Researcher: The target is an archaeal ribosomal-protein-alanine N-acetyltransferase: MIRKAKMQDLEELCRIEKLCFKRERYSKEFIFHLLESPDIYSFVFEENKRIVGSVIISFHRNTARIISIAVHPSHRKKRIGKKLLDSAEEKAKQSNIRSIVLEVSTENKDAVKFYLSNKYKIAGLIKDYYGAGRDAYRMSKKL

The starting nanobody, numbered sequentially, is: QVQLVESGGGLVQPGRSLRLSCAASGYDLRFHFVAWYRQAPGKQRELVASILDFGLKLYADSVKGRFTISRDNGKNTVYLQMNSLKPEDTAVYYCNVVGSGYWGQGTQVTVSS

Backbone model:
């Protein structure tokens, strides 16, 4: 079940980030500040009173950026990622957004394929985005 | 090699202002979220302000209305303008590229009469 994230979800959002990315990319304080902002939208997929997927997206002018999309490894076969992405894109369309951008590790082949299959395109390469030797693709989609 | 260098710290009286700079070399800050954190002696590091790409700005409640984060892409530099400084703002201030592990060495800010 997809719903808007609430401030009470903060701990679970931090948990799924750490689980999916095997490190704390974003501090609890940073996620707290995101959830406070009126320009940040977040949706969660809740199953059995647990958050098993999340998306965090920022809007600025006519561009949106996916800050995070995470799905619990044991739930990835249920198309939760696509449902979260569709929710974020629908909110972006309602908010007069013309394009969505994101970064994804060049080594994360599954994530790259996921975005490509959802009509995102590789728009550039950013060297060392995640640290020395860890590049990112900048991917984008016109809405 | 990526380097982040903070500058602009110092000793000032309460009510005064300082402007911190975070300059990057070997790296382009305009593609990243950049944050200022601070750490006072004996306390945990806390997020103060962040600037996302495209210019969205986020602030801790303790500094809203007093601090302003900004970015100059031409100088590859992020700033923290700190107005109406209080003794409670005394800390080492660090800039950080959010999510990447790149940190500066810090600059000391001391607010004392």
């Amino acid at each position: 079940m997809i719903r808007k994230a609430k401030m009470q979800d903060l701990e679970e959002l931090c948990r799924i980030e750490k689980l999916c990315f095997k490190r704390e990319r974003y501090s609890k304080e940073f996620i707290f500040h995101l959830l406070e902002s009126p320009d940040i939208y977040s949706f969660v997929f809740e199953e059995n009173k647990r958050i098993v997927g999340s998306v965090i997206i920022s809007f600025h002018r006519n561009t949106a950026r996916i800050i995070s999309i995470a799905v619990h490894p044991s739930h990835r076969k249920k198309r939760i990622g696509k449902k979260l992405l569709d929710s974020a894109e629908e909110k972006a369309k309602q908010s007069n957004i013309r394009s969505i951008v994101l970064e994804v590790s060049t080594e994360n082949k599954d994530a790259v394929k996921f975005y490509l299959s959802n009509k995102y395109k590789i728009a550039g390469l950013i060297k060392d985005y995640y640290g020395a030797g860890r590049d990112a693709y900048r991917m984008s989609k016109k809405l | 090699q990526v380097q982040l260098v903070e500058s602009g710290g110092g000793l000032v009286q309460p009510g005064r202002s300082l402007r911190l700079s975070c300059a990057a070399s070997g790296y382009d800050l305009r593609f990243h979220f950049v944050a200022w954190y601070r750490q006072a002696p004996g306390k945990q590091r806390e997020l103060v302000a962040s600037i996302l790409d495209f210019g969205l700005k986020l602030y801790a409640d303790s500094v809203k209305g007093r601090f302003t984060i900004s970015r100059d892409n031409g100088k590859n530099t992020v700033y923290l303008q700190m107005n109406s400084l209080k003794p409670e703002d005394t800390a080492v201030y660090y800039c950080n590229v959010v999510g990447s592990g790149y940190w500066g060495q810090g600059t000391q800010v001391t607010v004392s009469s």

All structures and binding effects here are predictions from computer models, not measurements.

The first candidate combines F33->L in CDR1 with F54->D in CDR2. F33 rests against target F30, R65 and I67, and F54 against target H60, T63, R65 and V101. Would it bind more weakly than the starting design, or more strongly?

Modeller: More strongly, by prediction, so it becomes the parent. L33 touches only target F30, while D54 stays against target H60 and keeps the backbone hydrogen bond there. Aspartate may suit this basic patch better than an aromatic ring, though neither substitution is isolated.

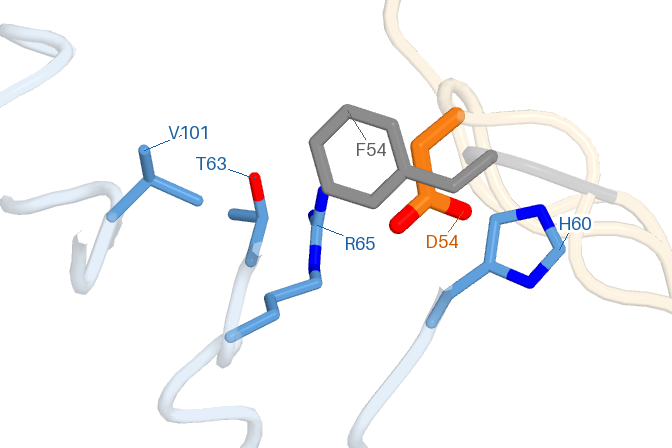
F54->D near target H60, T63, R65 and V101, with the old side chain gray, the new one orange and target residues blue. Here and below, any dashes link polar atoms that lie close in one sampled model; a bond that most other predictions lack is treated as absent in the text.

Researcher: In CDR3, V98 contacts target Y26 and F30, and G99 makes a backbone hydrogen bond with target R25. How does V98->I with G99->R compare with the parent?

Modeller: It is predicted to match the parent, which stays. I98 keeps the same partners. R99 forms a salt bridge with target E17 and reaches several aromatic residues, but the bond to R25 goes. The cost of shielding a charge from water may offset the gains.

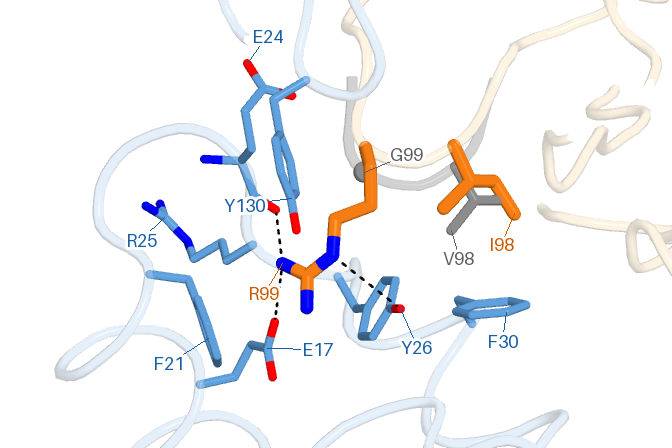
G99->R and V98->I with target E17, E24, R25, Y26 and F30.

Researcher: In CDR2, L56 lies against target D39 and H60, while Y59 grazes target H33. Does L56->Y with Y59->D make the binder stick better?

Modeller: No, predicted binding is far worse. Y56 adds a hydrogen bond to target D39, D59 remains peripheral, and binder L58 loses target I40. The ring may crowd its neighbors, or aspartate may be unwelcome beside an acidic surface; the contacts don't settle it.

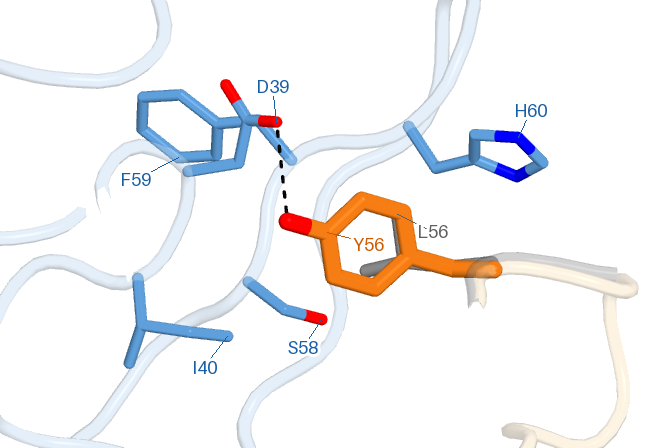
L56->Y near target D39, I40 and H60.

Researcher: Does G99->L alone strengthen, weaken or preserve binding? The glycine offers only that backbone bond to target R25.

Modeller: It strengthens it, by this estimate, and becomes the parent. L99 nestles against target E24, R25, Y26 and Y130. Burying an uncharged side chain beside two tyrosines probably outweighs the loss of hydrogen bonds here and at binder Y27 and Y37.

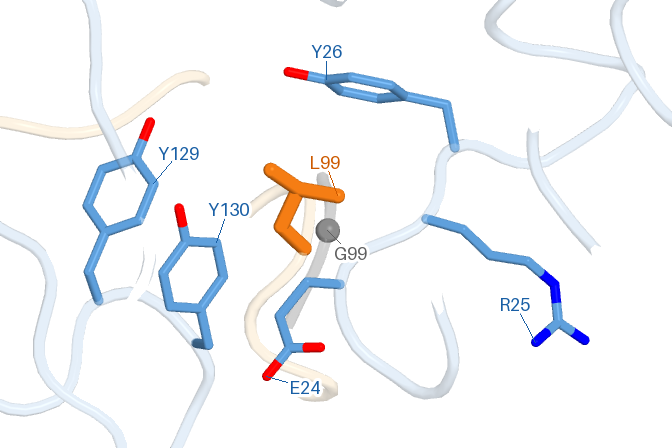
G99->L among target E24, R25, Y26, Y129 and Y130.

Researcher: H32 in CDR1 leans on target Y129, and S100 in CDR3 only skims the same loop. Would H32->I with S100->L make the binder better?

Modeller: Probably not; predicted binding looks unchanged, and the parent stays. I32 keeps target Y129 and L100 picks up target Y130. Binder Y27 shifts from target D128 to Y129, so the pair may rearrange contacts more than improve them.

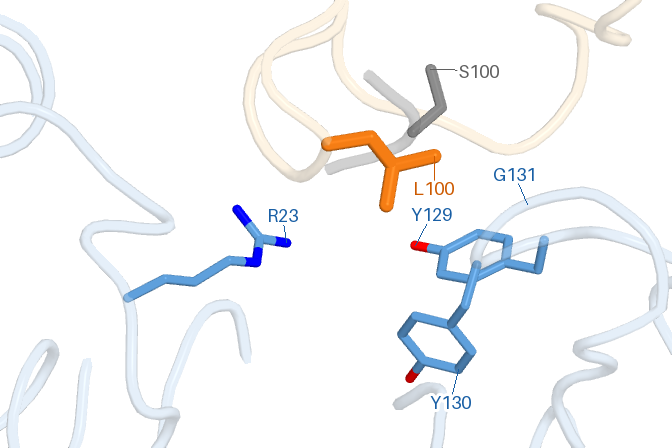
S100->L near target Y129, Y130 and G131.

Researcher: G55 in CDR2 hardly reaches target H60, and L99 sits against target E24, R25, Y26 and Y130. Would G55->R with L99->R bind more weakly or more strongly?

Modeller: Much more weakly, the prediction says, despite salt bridges from R55 to target D39 and from R99 to target E17. Arginine at 99 earlier did no better than glycine, so it probably surrenders leucine's advantage. Replacing G55 may also strain the CDR2 turn.

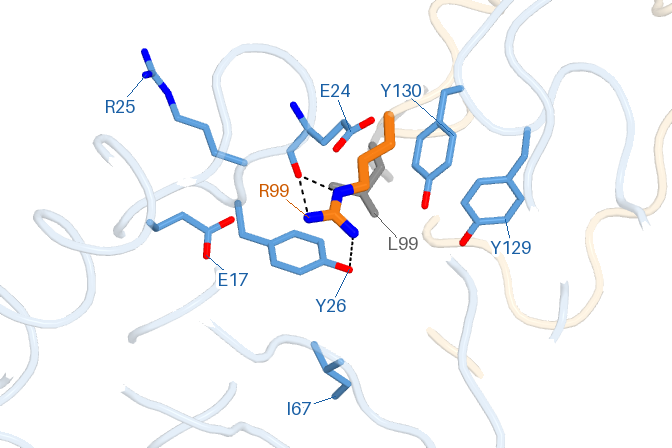
L99->R near target E17, E24, Y26 and Y130.

Researcher: In CDR2, S50 hydrogen-bonds to target H33, and D54 sits against target H60 with backbone bonds to H60 and R61. How does S50->Q with D54->L fare?

Modeller: It is expected to fall far below the parent. Q50 trades the hydrogen bond for contact with target F30. L54 reaches target T63 but loses the R61 bond, and binder L58 leaves target H33 and I40. Glutamine may be too bulky, leucine too greasy for this polar patch, or both.

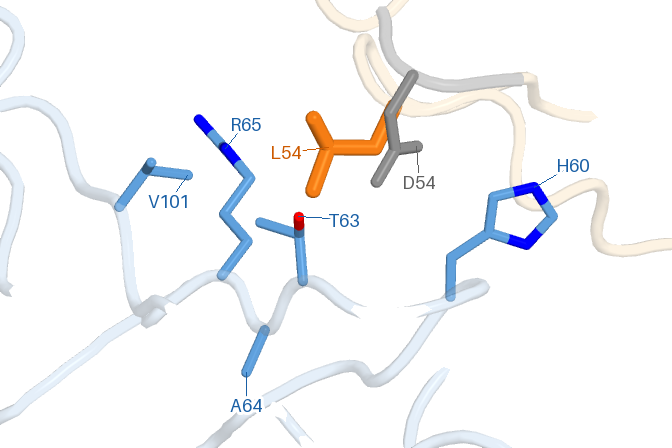
D54->L near target H60, T63 and R65.

Researcher: H32 touches target Y129. D53 in CDR2 forms salt bridges with target R65 and R138, but also lies near the like-charged target E103. Does H32->K with D53->P improve binding?

Modeller: Yes, predicted binding improves, and this becomes the parent. K32 lies along target I126 and Y129 and hydrogen-bonds to the K127 backbone. P53 contacts target R65 and Y129, binder D54 takes over a salt bridge to R65, and binder L52 gains target I67. Proline removes the repulsion from E103 and may stiffen the loop, though the credit can't be divided.

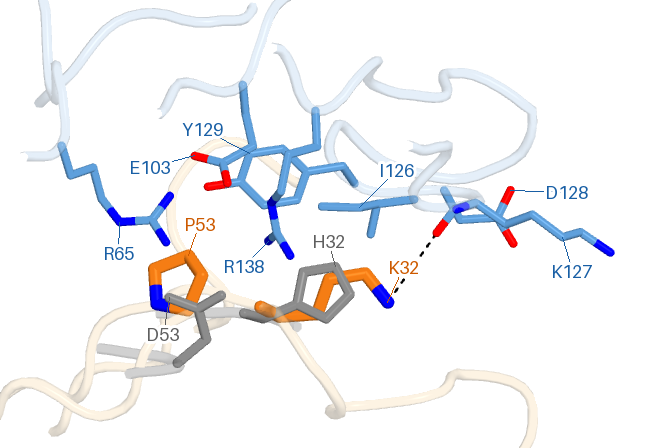
H32->K and D53->P with target R65, E103, I126, K127, Y129 and R138.

Researcher: K32 has those contacts with target I126, K127 and Y129, while Y59 just brushes target H33. Does K32->V with Y59->K strengthen, weaken or preserve binding?

Modeller: It preserves it, by this estimate, and the parent stays. V32 keeps only target Y129, and K59 remains at the fringe, near target H33 and E36. Lysine's extra contacts at 32 therefore seem dispensable.

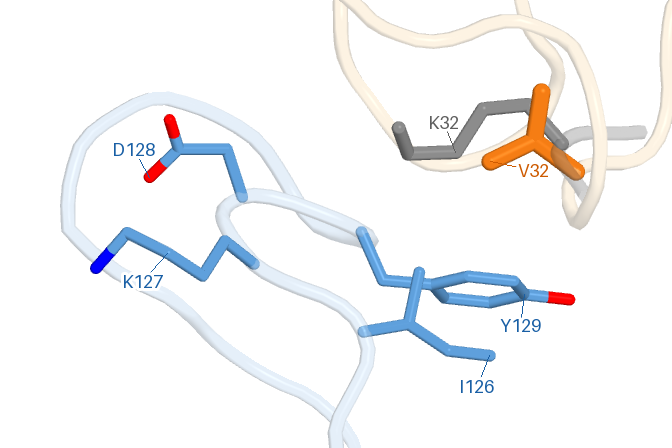
K32->V near target I126, K127 and Y129.

Researcher: Would S50->A with Y59->R make the binder better? S50 bonds to target H33, which Y59 scarcely touches.

Modeller: Probably not; the prediction is about level, so neither is kept. A50 touches target F30, and R59 stays marginal. Losing serine's hydrogen bond is evidently tolerable, which suggests that small size matters more at 50. Binder L58 again leaves target H33 and I40, so that loss alone can't explain the earlier large drops.

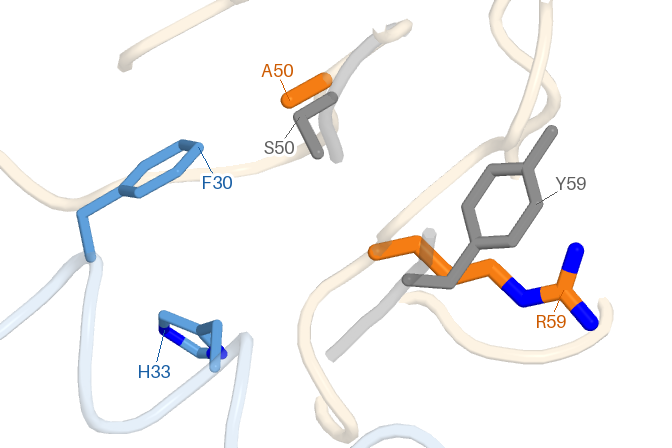
S50->A and Y59->R with target F30 and H33.

Researcher: In CDR2, L56 contacts target D39 and H60, and L58 contacts target H33 and I40. Would L56->P with L58->M bind more weakly or more strongly?

Modeller: More weakly, according to the model. M58 spreads over target F30, H33, L34 and S37, but P56 keeps only H60. Binder K32 and S50 lose their hydrogen bonds, and binder L52 loses target I67. Proline may distort this stretch of backbone, though methionine could also be responsible.

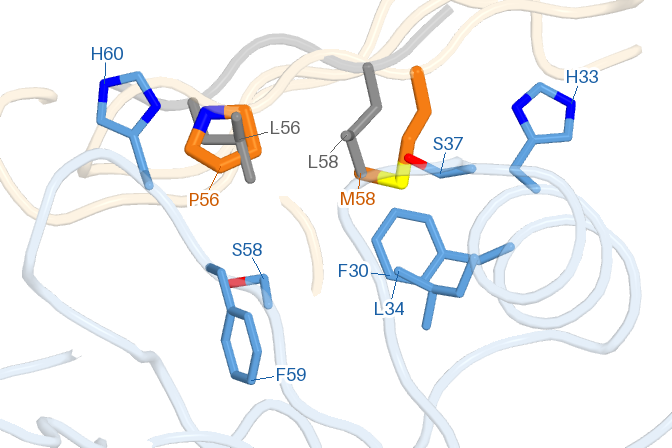
L58->M and L56->P with target F30, H33, L34, S37 and H60.

Researcher: F31 in CDR1 rests on target I126. D54 contacts target H60 and makes the salt bridge to R65. How does F31->E with D54->Q compare?

Modeller: It probably matches the parent in predicted binding, so the parent stays. E31 forms a salt bridge with target R138, while Q54 has only glancing contacts. One ion pair may compensate for the other, or a polar residue at 54 may be enough.

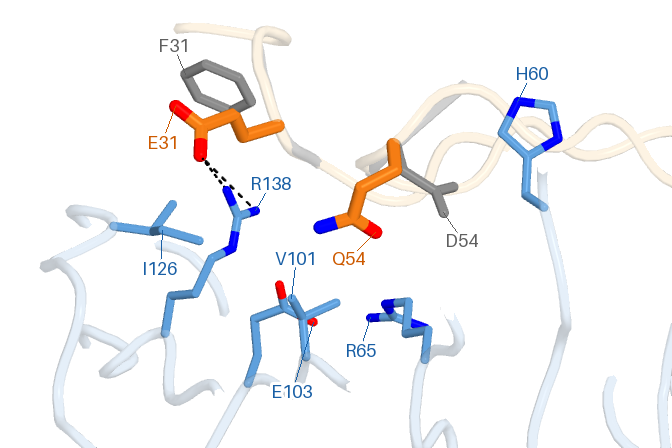
D54->Q and F31->E with target H60, R65, I126 and R138.

Researcher: P53 sits against target R65 and Y129, and L99 against target E24, R25, Y26 and Y130. Does P53->W with L99->G make it stick better?

Modeller: No, modelled binding becomes much worse. G99 regains the backbone bond to target R25 but gives up leucine's packing, undoing an earlier gain. W53 touches target R65 and V101, while binder K32, L52 and D54 all lose contacts, suggesting that the large ring disturbs its neighbors.

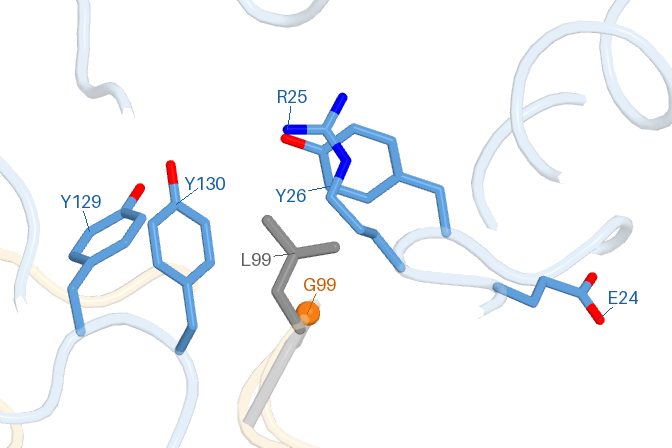
L99->G near target E24, R25, Y26 and Y130.

Researcher: Does P53->F alone, replacing the proline beside target R65 and Y129, strengthen, weaken or preserve binding?

Modeller: It weakens it, by this estimate. F53 contacts target R65 and R138, but binder D54 loses its salt bridge and binder K32 its hydrogen bond. This single substitution shows that position 53 matters, probably because compact, rigid proline holds the loop in a shape that fits.

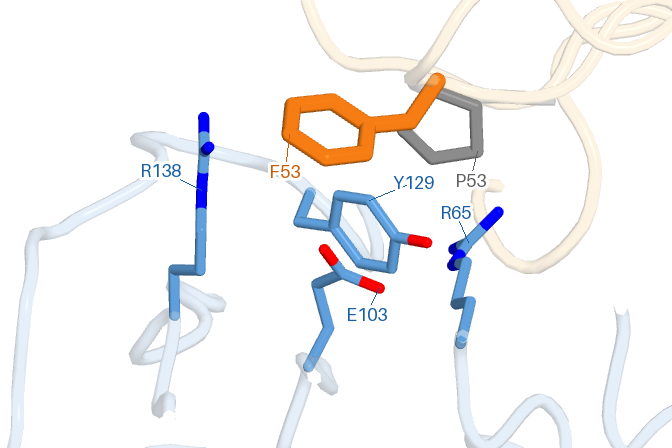
P53->F near target R65, E103, Y129 and R138.

Researcher: Y27 in CDR1 lies against target D128 and hydrogen-bonds to its backbone. L99 contacts target E24, R25, Y26 and Y130. Would Y27->N with L99->I be better?

Modeller: Probably not; predicted binding looks worse. N27 hardly reaches target D128. I99 keeps target Y26 and Y130 and adds Y129, but leaves E24 and R25. Binder D54 also loses its salt bridge. Either the shorter residue at 27 or isoleucine's branching near the backbone could be the cause.

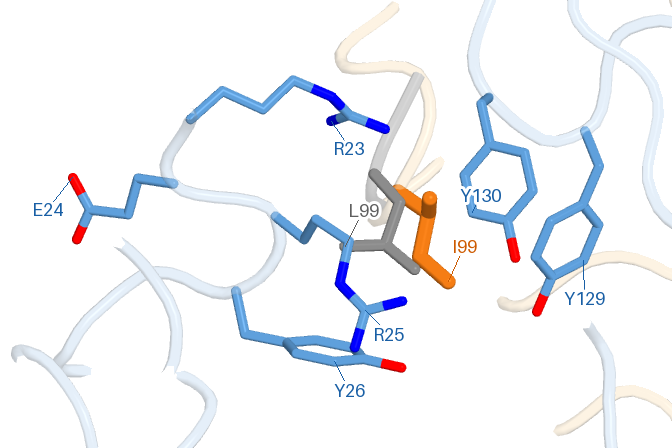
L99->I near target E24, R25, Y26, Y129 and Y130.

Researcher: L33 in CDR1 contacts target F30. Would L33->I bind more weakly or more strongly?

Modeller: Probably neither; the predictions are roughly equal, and the parent stays. I33 still touches target F30, so either aliphatic shape seems to serve. Binder P53 loses target Y129 without apparent cost.

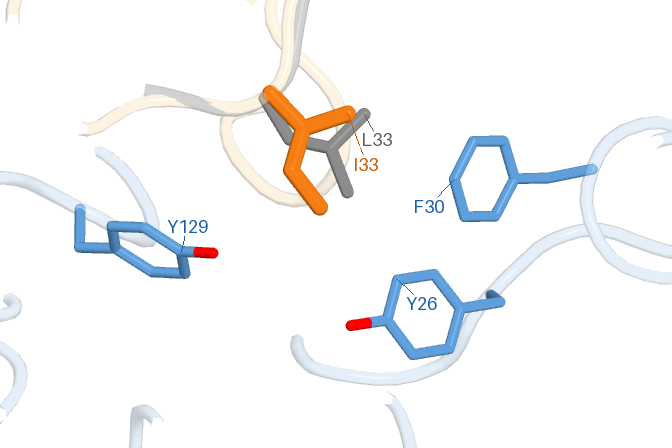
L33->I near target Y26, F30 and Y129.

Researcher: Which design comes out best overall?

Modeller: The current parent, carrying H32->K, F33->L, D53->P, F54->D and G99->L. It is predicted to bind far better than the start, with a confidently modelled interface.

Its sequence is: QVQLVESGGGLVQPGRSLRLSCAASGYDLRFKLVAWYRQAPGKQRELVASILPDGLKLYADSVKGRFTISRDNGKNTVYLQMNSLKPEDTAVYYCNVVLSGYWGQGTQVTVSS

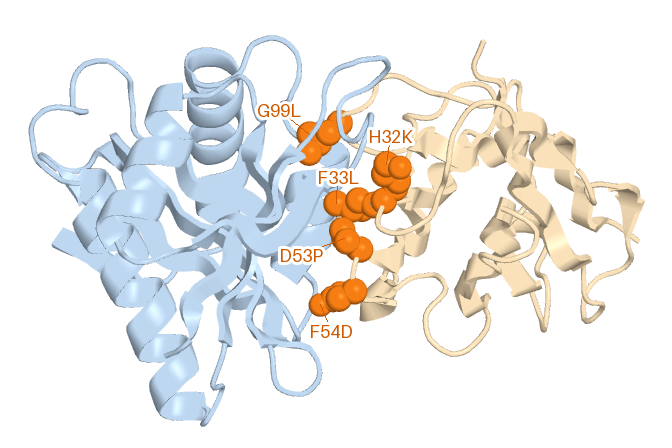
The final complex, with the target pale blue, the binder pale orange and side chains that differ from the start as orange spheres.

Researcher: What does this target want from a binder?

Modeller: The predictions favor hydrophobic cover for its aromatic residues: leucine at binder 99 against target Y26 and Y130, with V98, L47 and leucine or isoleucine at 33 around target F30. In CDR2 they favor a small residue at 50, proline at 53 beside target R65, and a polar residue such as aspartate at 54 near target H60 and R65. Binder L56, L58 and Y27 look worth keeping, though each changes only in a paired substitution. Position 32 tolerates several side chains against target Y129, and 59 accepts tyrosine or a positive charge.

The predictions argue against aromatic rings at 53 and against glycine or arginine in place of L99. On paired evidence only, they also discourage glutamine at 50, greasy residues at 54, arginine at 55 and aspartate at 59. Added salt bridges are no guarantee of better predicted binding; a close fit appears to matter more.